Engineer: This site mixes acidic side chains, which are costly to strip of water, with nonpolar ones on a helix and a neighbouring strand. How does a nanobody cover both? The target is a bacterial HicB-like antitoxin domain-containing protein.

Target sequence: MSKLLKYTVILEKGTSSYGAYVPDLPGCVAVGETKEEVLQLIQEAISFHLEDLQESGQPIPQPTSTSEIVTLSI

Starting nanobody: QVQLVESGGALVQPGGSLRLSCAASGFTSGRSTTRWYRQAPGKEREWVAGISNRGGRTSYEDSVKGRFTISRDDARNTVYLQMNSLKPEDTAVYYCAKLSFDSSGILRRYWGQGTQVTVSS

The predicted pose of the binder on its target:
Amino acid sequence: MSKLLKYTVILEKGTSSYGAYVPDLPGCVAVGETKEEVLQLIQEAISFHLEDLQESGQPIPQPTSTSEIVTLSI
Amino acid sequence: QVQLVESGGALVQPGGSLRLSCAASGFTSGRSTTRWYRQAPGKEREWVAGISNRGGRTSYEDSVKGRFTISRDDARNTVYLQMNSLKPEDTAVYYCAKLSFDSSGILRRYWGQGTQVTVSS
């Protein structure tokens, strides 16, 4: 039996890599060579983070963050 | 400094068995997941199986369930893939990968060099 949690992930494109972090989970960070890879890695990083919280008896932070794209003409 | 070395690949007949090893060194984090992937000629690399250090959770791609078993030996920093009932379609280079935290707390994937498995009569 599983529950579905949907966390917002922010990607940061670098020169030769992608970073990812999770606004609702401070310190949950991954880096990969491609966008596809870092998305797989951040899923695993979230899993590790949630396992740590569960094993220490701490509550699971609920996903409250979202993201939006704002277009500006400059 | 970090290193993953696969071994155990060989030529075997259909129905045979092999055990692959993935020896890890230089990693400082205790939290990790080790995964096996394989890449057949002309195909993309595909996930096969995984095991985490914490809890020892295992997972398998559907086509290998019941035939392959992933396990670990923490004393030797080694993860194994026991492959039974091998079929010609299992022919591939098998890679281990380790998902582990670096010293800055960032999760990264590290690859080994691969070991060749050939299943043919």
């Amino acid at each position: 039996m599983s529950k579905l949690l949907k966390y917002t992930v922010i990607l940061e494109k670098g020169t030769s890599s992608y970073g990812a972090y999770v606004p609702d989970l401070p310190g949950c960070v991954a880096v990969g060579e491609t966008k596809e890879e870092v998305l797989q890695l951040i899923q695993e990083a979230i899993s590790f983070h949630l396992e740590d919280l569960q094993e220490s008896g701490q509550p699971i932070p609920q996903p409250t963050s979202t993201s939006e794209i704002v277009t500006l003409s400059i | 400094q970090v290193q993953l070395v696969e071994s155990g690949g060989a030529l075997v007949q259909p129905g045979g068995s092999l055990r692959l090893s993935c020896a890890a060194s230089g990693f400082t984090s205790g939290r990790s997941t080790t995964r096996w992937y394989r890449q057949a000629p002309g195909k993309e690399r595909e996930w096969v199986a995984g095991i985490s250090n914490r809890g020892g959770r295992t997972s398998y791609e559907d086509s290998v369930k019941g035939r392959f078993t992933i396990s670990r030996d923490d004393a030797r920093n080694t993860v194994y893939l026991q492959m039974n009932s091998l079929k010609p379609e299992d022919t591939a280079v098998y890679y281990c990968a380790k998902l582990s935290f670096d010293s800055s707390g960032i999760l990264r994937r590290y690859w080994g060099q691969g070991t060749q498995v050939t299943v043919s009569s």

Analyst: The structures and binding effects here are all predictions, and experiments might show something different. Numbering is sequential along each chain, with no antibody scheme. Every substitution is in the binder, and each variant is compared with the incumbent, the best design so far.

Engineer: In CDR3, L107 makes backbone hydrogen bonds with target V29 and V31, and nestles against A30, L41, E44, A45 and F48. Does L107A weaken or strengthen the grip?

Analyst: It weakens the predicted grip, and no reliable pose emerges. Alanine can make the same backbone bonds, so the likely loss is the side chain filling the space between strand and helix.

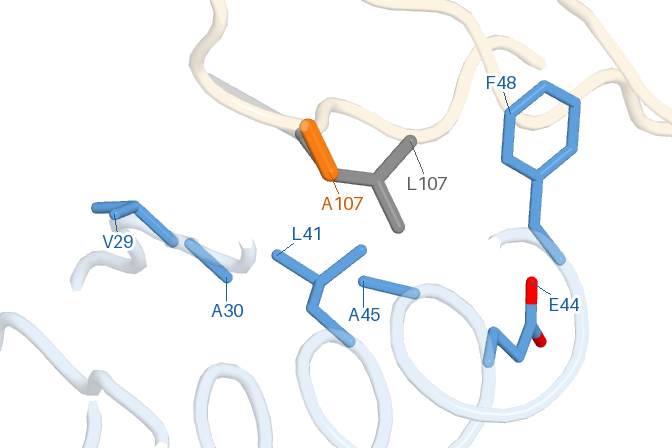
L107A among target V29, A30, L41, E44, A45 and F48, with the old side chain gray, the new one orange and target residues blue. Throughout, dashed lines are the polar contacts of just the one model drawn; the discussion ignores those that don't recur across predictions.

Engineer: R54 in CDR2 forms salt bridges with target D52 and E55. Would the nanobody bind better or worse after R54I?

Analyst: Neither, it is expected to be similar, so the incumbent stays. Isoleucine finds no lasting contact, but binder R31 gains a salt bridge to target E55, which may compensate.

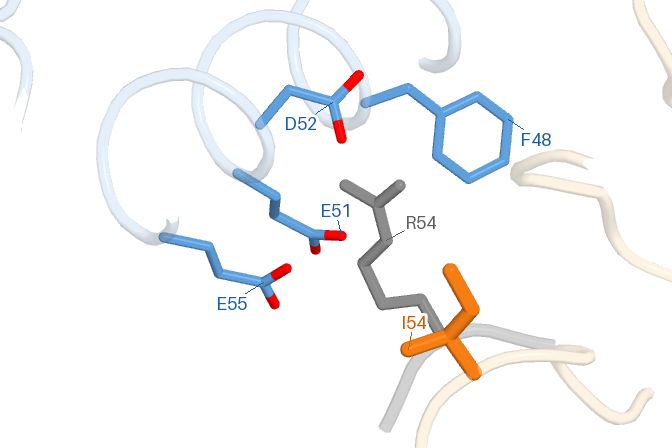
R54I with target F48, E51, D52 and E55.

Engineer: T33 in CDR1 hydrogen-bonds to target E44. Should I prioritize T33M?

Analyst: No particular reason to; computed binding is about unchanged. Methionine only grazes target E44 and F48, which suggests the hydrogen bond is dispensable.

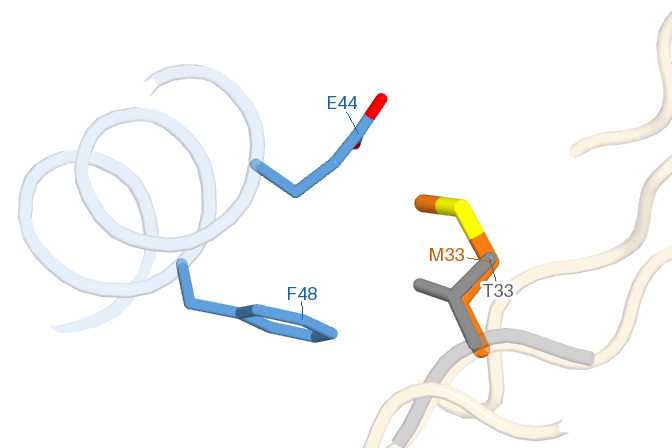
T33M beside target E44 and F48.

Engineer: R109 in CDR3 has a salt bridge to target E37, hydrogen-bonds to Q40 and leans on L41. What does R109L do to the grip?

Analyst: It is predicted to weaken it. The variant has no dependable pose, so contacts cannot say why. Perhaps leucine gives up the polar bonds without fitting well enough to repay them.

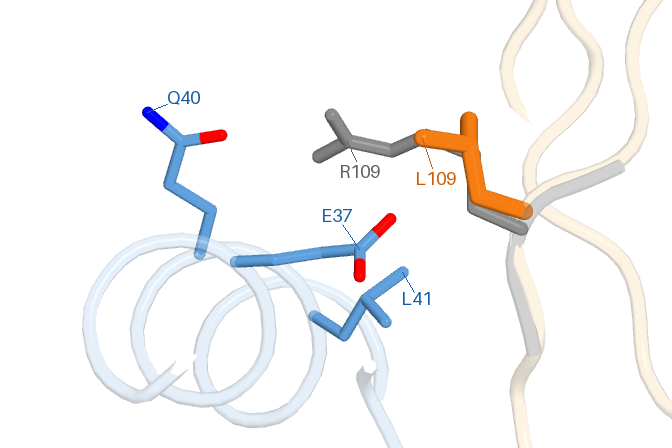
R109L with target E37, Q40 and L41.

Engineer: I106 in CDR3 lies along the target strand at V29, A30 and V31. Better or worse after I106Y?

Analyst: Better, by prediction, and this variant becomes the incumbent. Tyrosine covers the same residues, while binder R54 gains a salt bridge to target E51. The broad ring may sit more snugly on the strand.

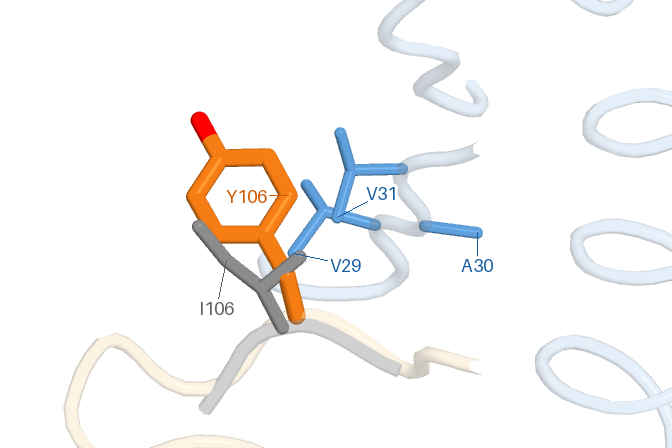
I106Y beside target V29, A30 and V31.

Engineer: The neighbouring binder residue, G105, just brushes target V29. Does G105V deserve priority?

Analyst: No, predicted binding falls sharply, with no trustworthy pose. A side chain that branches next to the backbone may distort the loop leading into binder Y106 and L107.

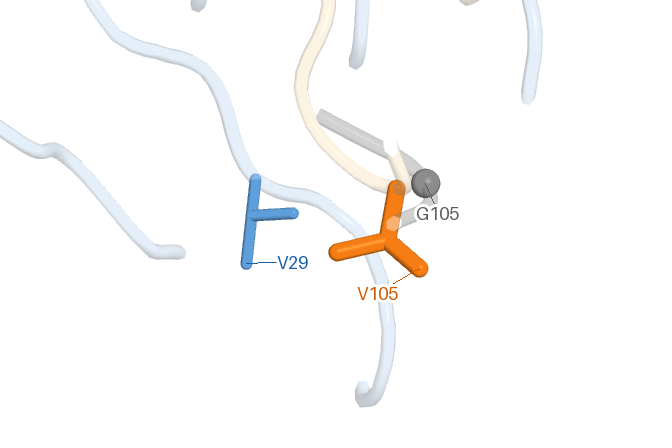
G105V near target V29.

Engineer: Does G105H, replacing the same glycine near target V29, loosen or tighten the grip?

Analyst: Neither, the modelled grip is essentially unchanged, and glycine stays. Histidine also only skims target V29, and binder R31 picks up contact with target E51. Apparently this position can accept a side chain.

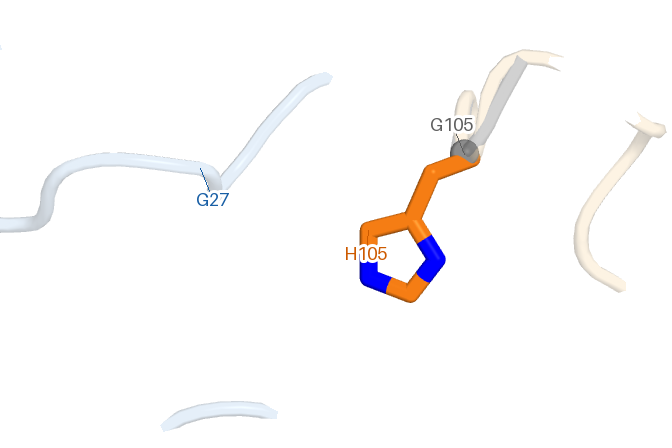
G105H near target G27.

Engineer: S32 in CDR1 makes faint contact with target F48. Would the S32I variant bind better or worse?

Analyst: Far worse, the prediction says. Isoleucine holds no consistent contact, and binder T33 loses its hydrogen bond to target E44. Since T33M sheds that bond harmlessly, I suspect a wider disturbance of CDR1.

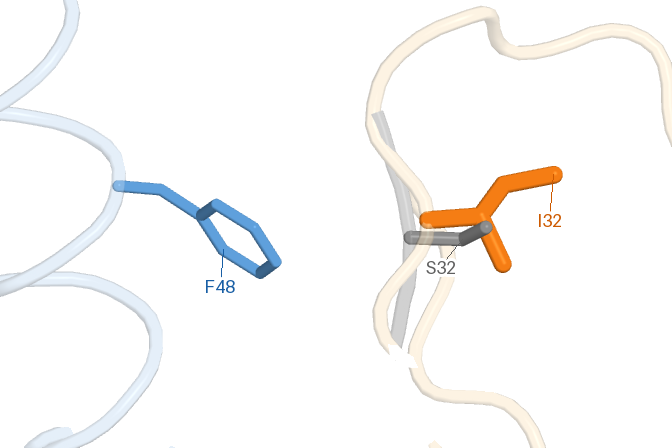
S32I near target F48.

Engineer: Back at G105, with its light touch on target V29, should G105W be high on my list?

Analyst: No, move it down; computed binding drops steeply, and the pose is uncertain. Tryptophan may be too bulky for the loop. Size alone cannot explain this position, though, because histidine is tolerated and the smaller valine is not.

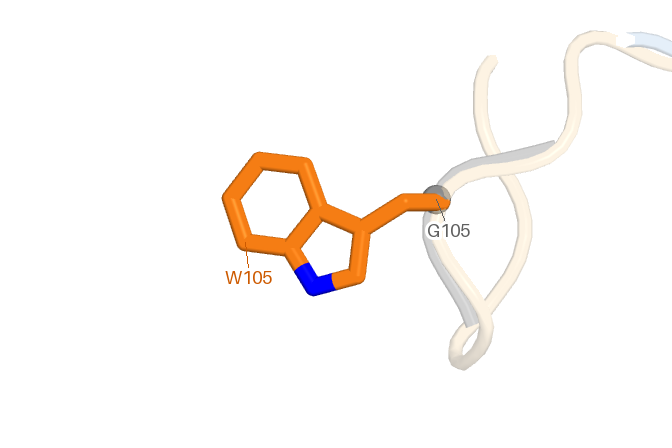
G105W, with no target residue close enough to be drawn.

Engineer: L107 sits among mostly nonpolar target residues, but also touches the acidic E44. Does L107R strengthen or weaken the hold?

Analyst: It greatly weakens the predicted hold, leaving no convincing pose. Burying a charge among target A30, L41, A45 and F48 probably costs more than a nearby acid can repay.

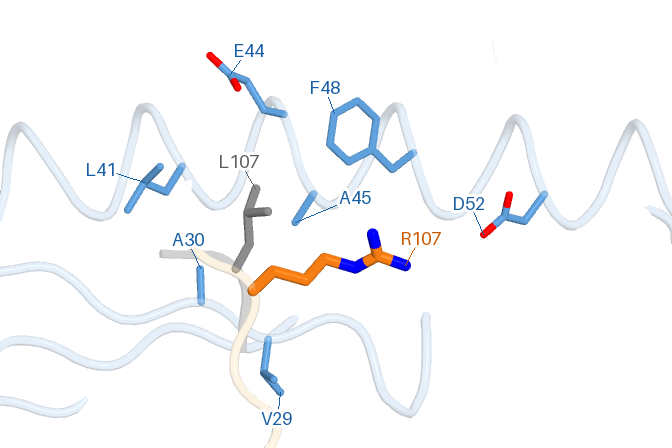
L107R with target V29, A30, L41, E44, A45, F48 and D52.

Engineer: F101 in CDR3 rests against target F48. Would the nanobody bind better or worse with F101W?

Analyst: Worse, as modelled. Tryptophan still meets F48, but binder R31 loses its own contact with that ring, and binder T33 loses its bond to target E44. The larger side chain may nudge CDR1 aside.

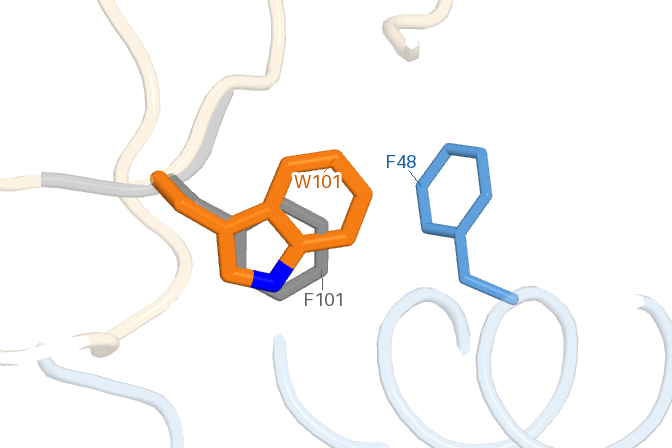
F101W beside target F48.

Engineer: In the incumbent, R109 lies against target E37 and L41 and keeps its salt bridge to E37. Should I prioritize R109I?

Analyst: Yes, predicted binding rises, and I109 joins Y106 in the incumbent. Isoleucine retains both packing contacts without the salt bridge. Binder R31 gains contact with target E51, while binder R54 loses its bridge there. Given the earlier leucine result, shape probably matters more than greasiness alone, although that variant lacks Y106.

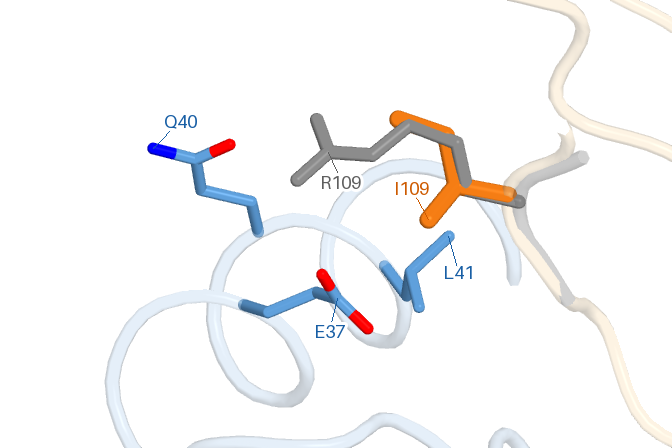
R109I with target E37, Q40 and L41.

Engineer: Next door, R108 presses on target V31. Does R108L weaken or strengthen the grip?

Analyst: It weakens the computed grip severely, and the binder cannot be placed with confidence. That one contact hardly explains so large an effect. Arginine's reach or charge may help support CDR3.

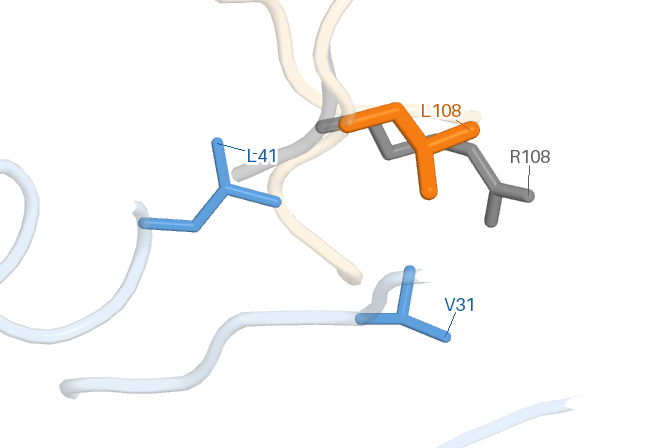
R108L with target V31 and L41, the variant laid onto the earlier design's pose.

Engineer: R35 in CDR1 starts out with a salt bridge to target E44, but now scarcely reaches Q40 and E44. Better or worse after R35Y?

Analyst: Far worse in the prediction. The binder adopts a different pose, with tyrosine hydrogen-bonded to the backbone of target Q58 and lying against Q58, P59 and I60. Those contacts fall outside the original site, so the ring may be incompatible with the earlier arrangement.

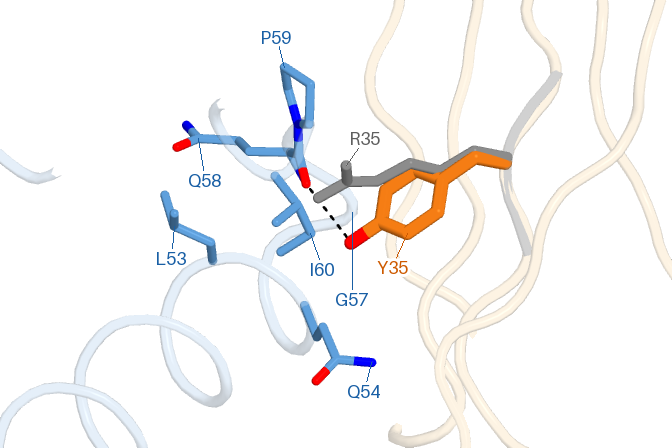
R35Y with target Q58, P59 and I60, the old binder laid onto the variant's pose.

Engineer: T33 still hydrogen-bonds to target E44. Is T33E one to make first?

Analyst: There is no special reason; expected binding stays about level, and threonine remains. Glutamate puts a negative charge near target E44, and binder R31 loses packing against target D52. Both look unfavourable, so the contacts don't explain the tolerance.

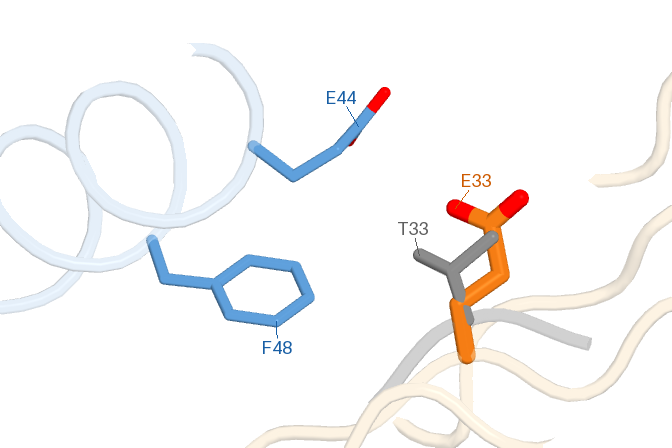
T33E beside target E44 and F48.

Engineer: R31 in CDR1 now stretches across target F48, E51 and D52, with salt bridges to E51, D52 and E55. How does R31Y change the grip?

Analyst: The predicted grip is much weaker, with no settled pose. Tyrosine offers packing surface but no positive charge, which this acidic cluster probably requires.

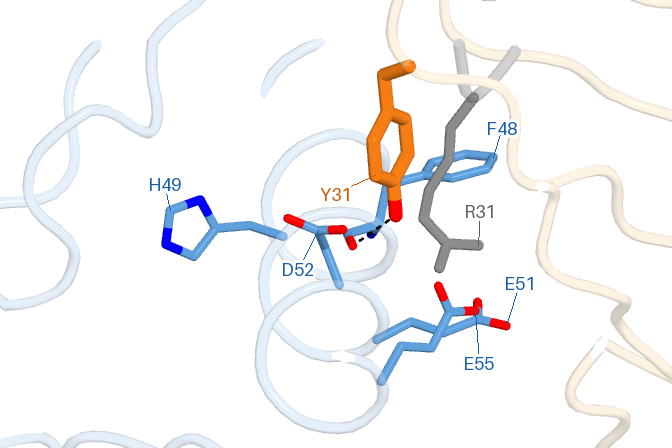
R31Y with target F48, H49, E51, D52 and E55.

Engineer: Returning to L107, wedged between the target's strand and helix, would the nanobody bind better or worse after L107Q?

Analyst: Much worse, as computed, and no pose is credible. Glutamine is roughly leucine's size but polar. Together with alanine and arginine, it suggests this spot needs both bulk and nonpolar character.

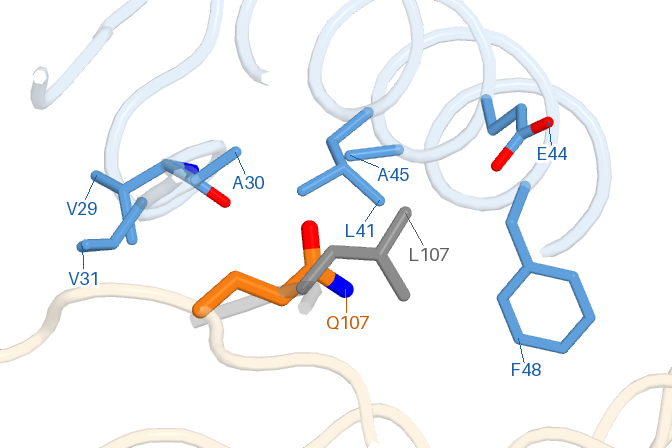
L107Q among target V29, A30, V31, L41, E44, A45 and F48.

Engineer: I109 contacts target E37 and L41. Should I give I109L priority?

Analyst: No, predicted binding falls a long way. Leucine touches the same residues, while binder R31 loses packing against target E51, a small change for such a drop. Leucine fares poorly here in both backgrounds, so isoleucine's branch beside the backbone may hold CDR3 in a way its isomer cannot.

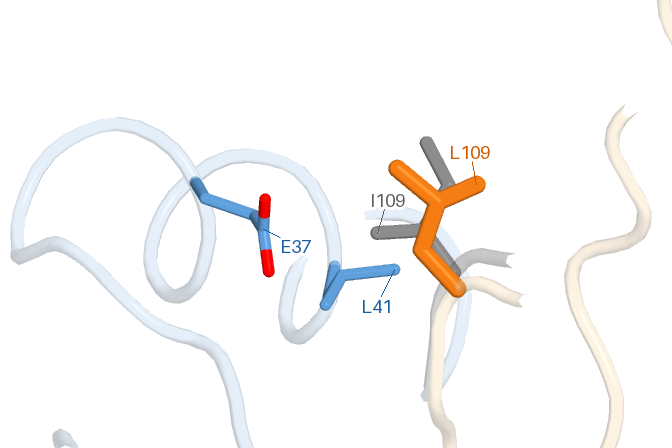
I109L beside target E37 and L41.

Engineer: Which design comes out best overall?

Analyst: The one carrying I106Y and R109I. It is predicted to bind far better than the starting nanobody, with moderate confidence in the modelled interface.

Final sequence: QVQLVESGGALVQPGGSLRLSCAASGFTSGRSTTRWYRQAPGKEREWVAGISNRGGRTSYEDSVKGRFTISRDDARNTVYLQMNSLKPEDTAVYYCAKLSFDSSGYLRIYWGQGTQVTVSS

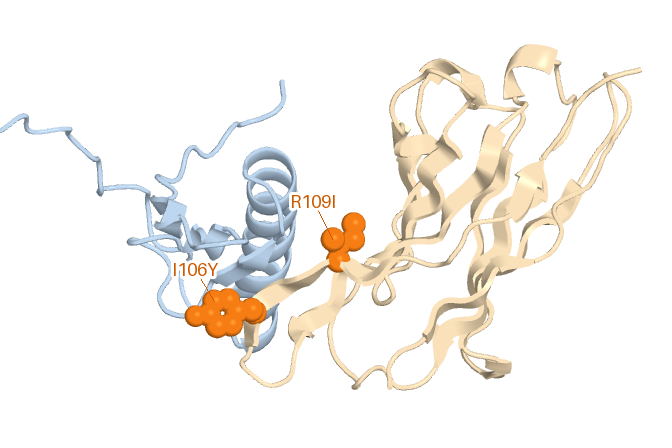
The whole final complex, with the target pale blue, the binder pale orange and the substituted side chains Y106 and I109 as orange spheres.

Engineer: So what does this target want from a binder?

Analyst: The predictions favor a CDR3 that pairs its backbone with the target strand and sets L107 between strand and helix. Around that leucine, they favor tyrosine at 106 over the strand, phenylalanine at 101 against target F48, arginine at 108 on target V31, and isoleucine at 109 against target E37 and L41. Binder L99 also contacts target L41 and E44, though no variant tests it. In CDR1 they favor arginine at 31, facing target E51, D52 and E55, whereas binder positions 33 and 54 look more forgiving.

In the binder, they argue against small, polar or charged residues at 107, leucine at 108 or 109, tryptophan at 101 and tyrosine at 31. Even positions with little target contact need care: valine or tryptophan at 105, isoleucine at 32 and tyrosine at 35 all carry large predicted costs.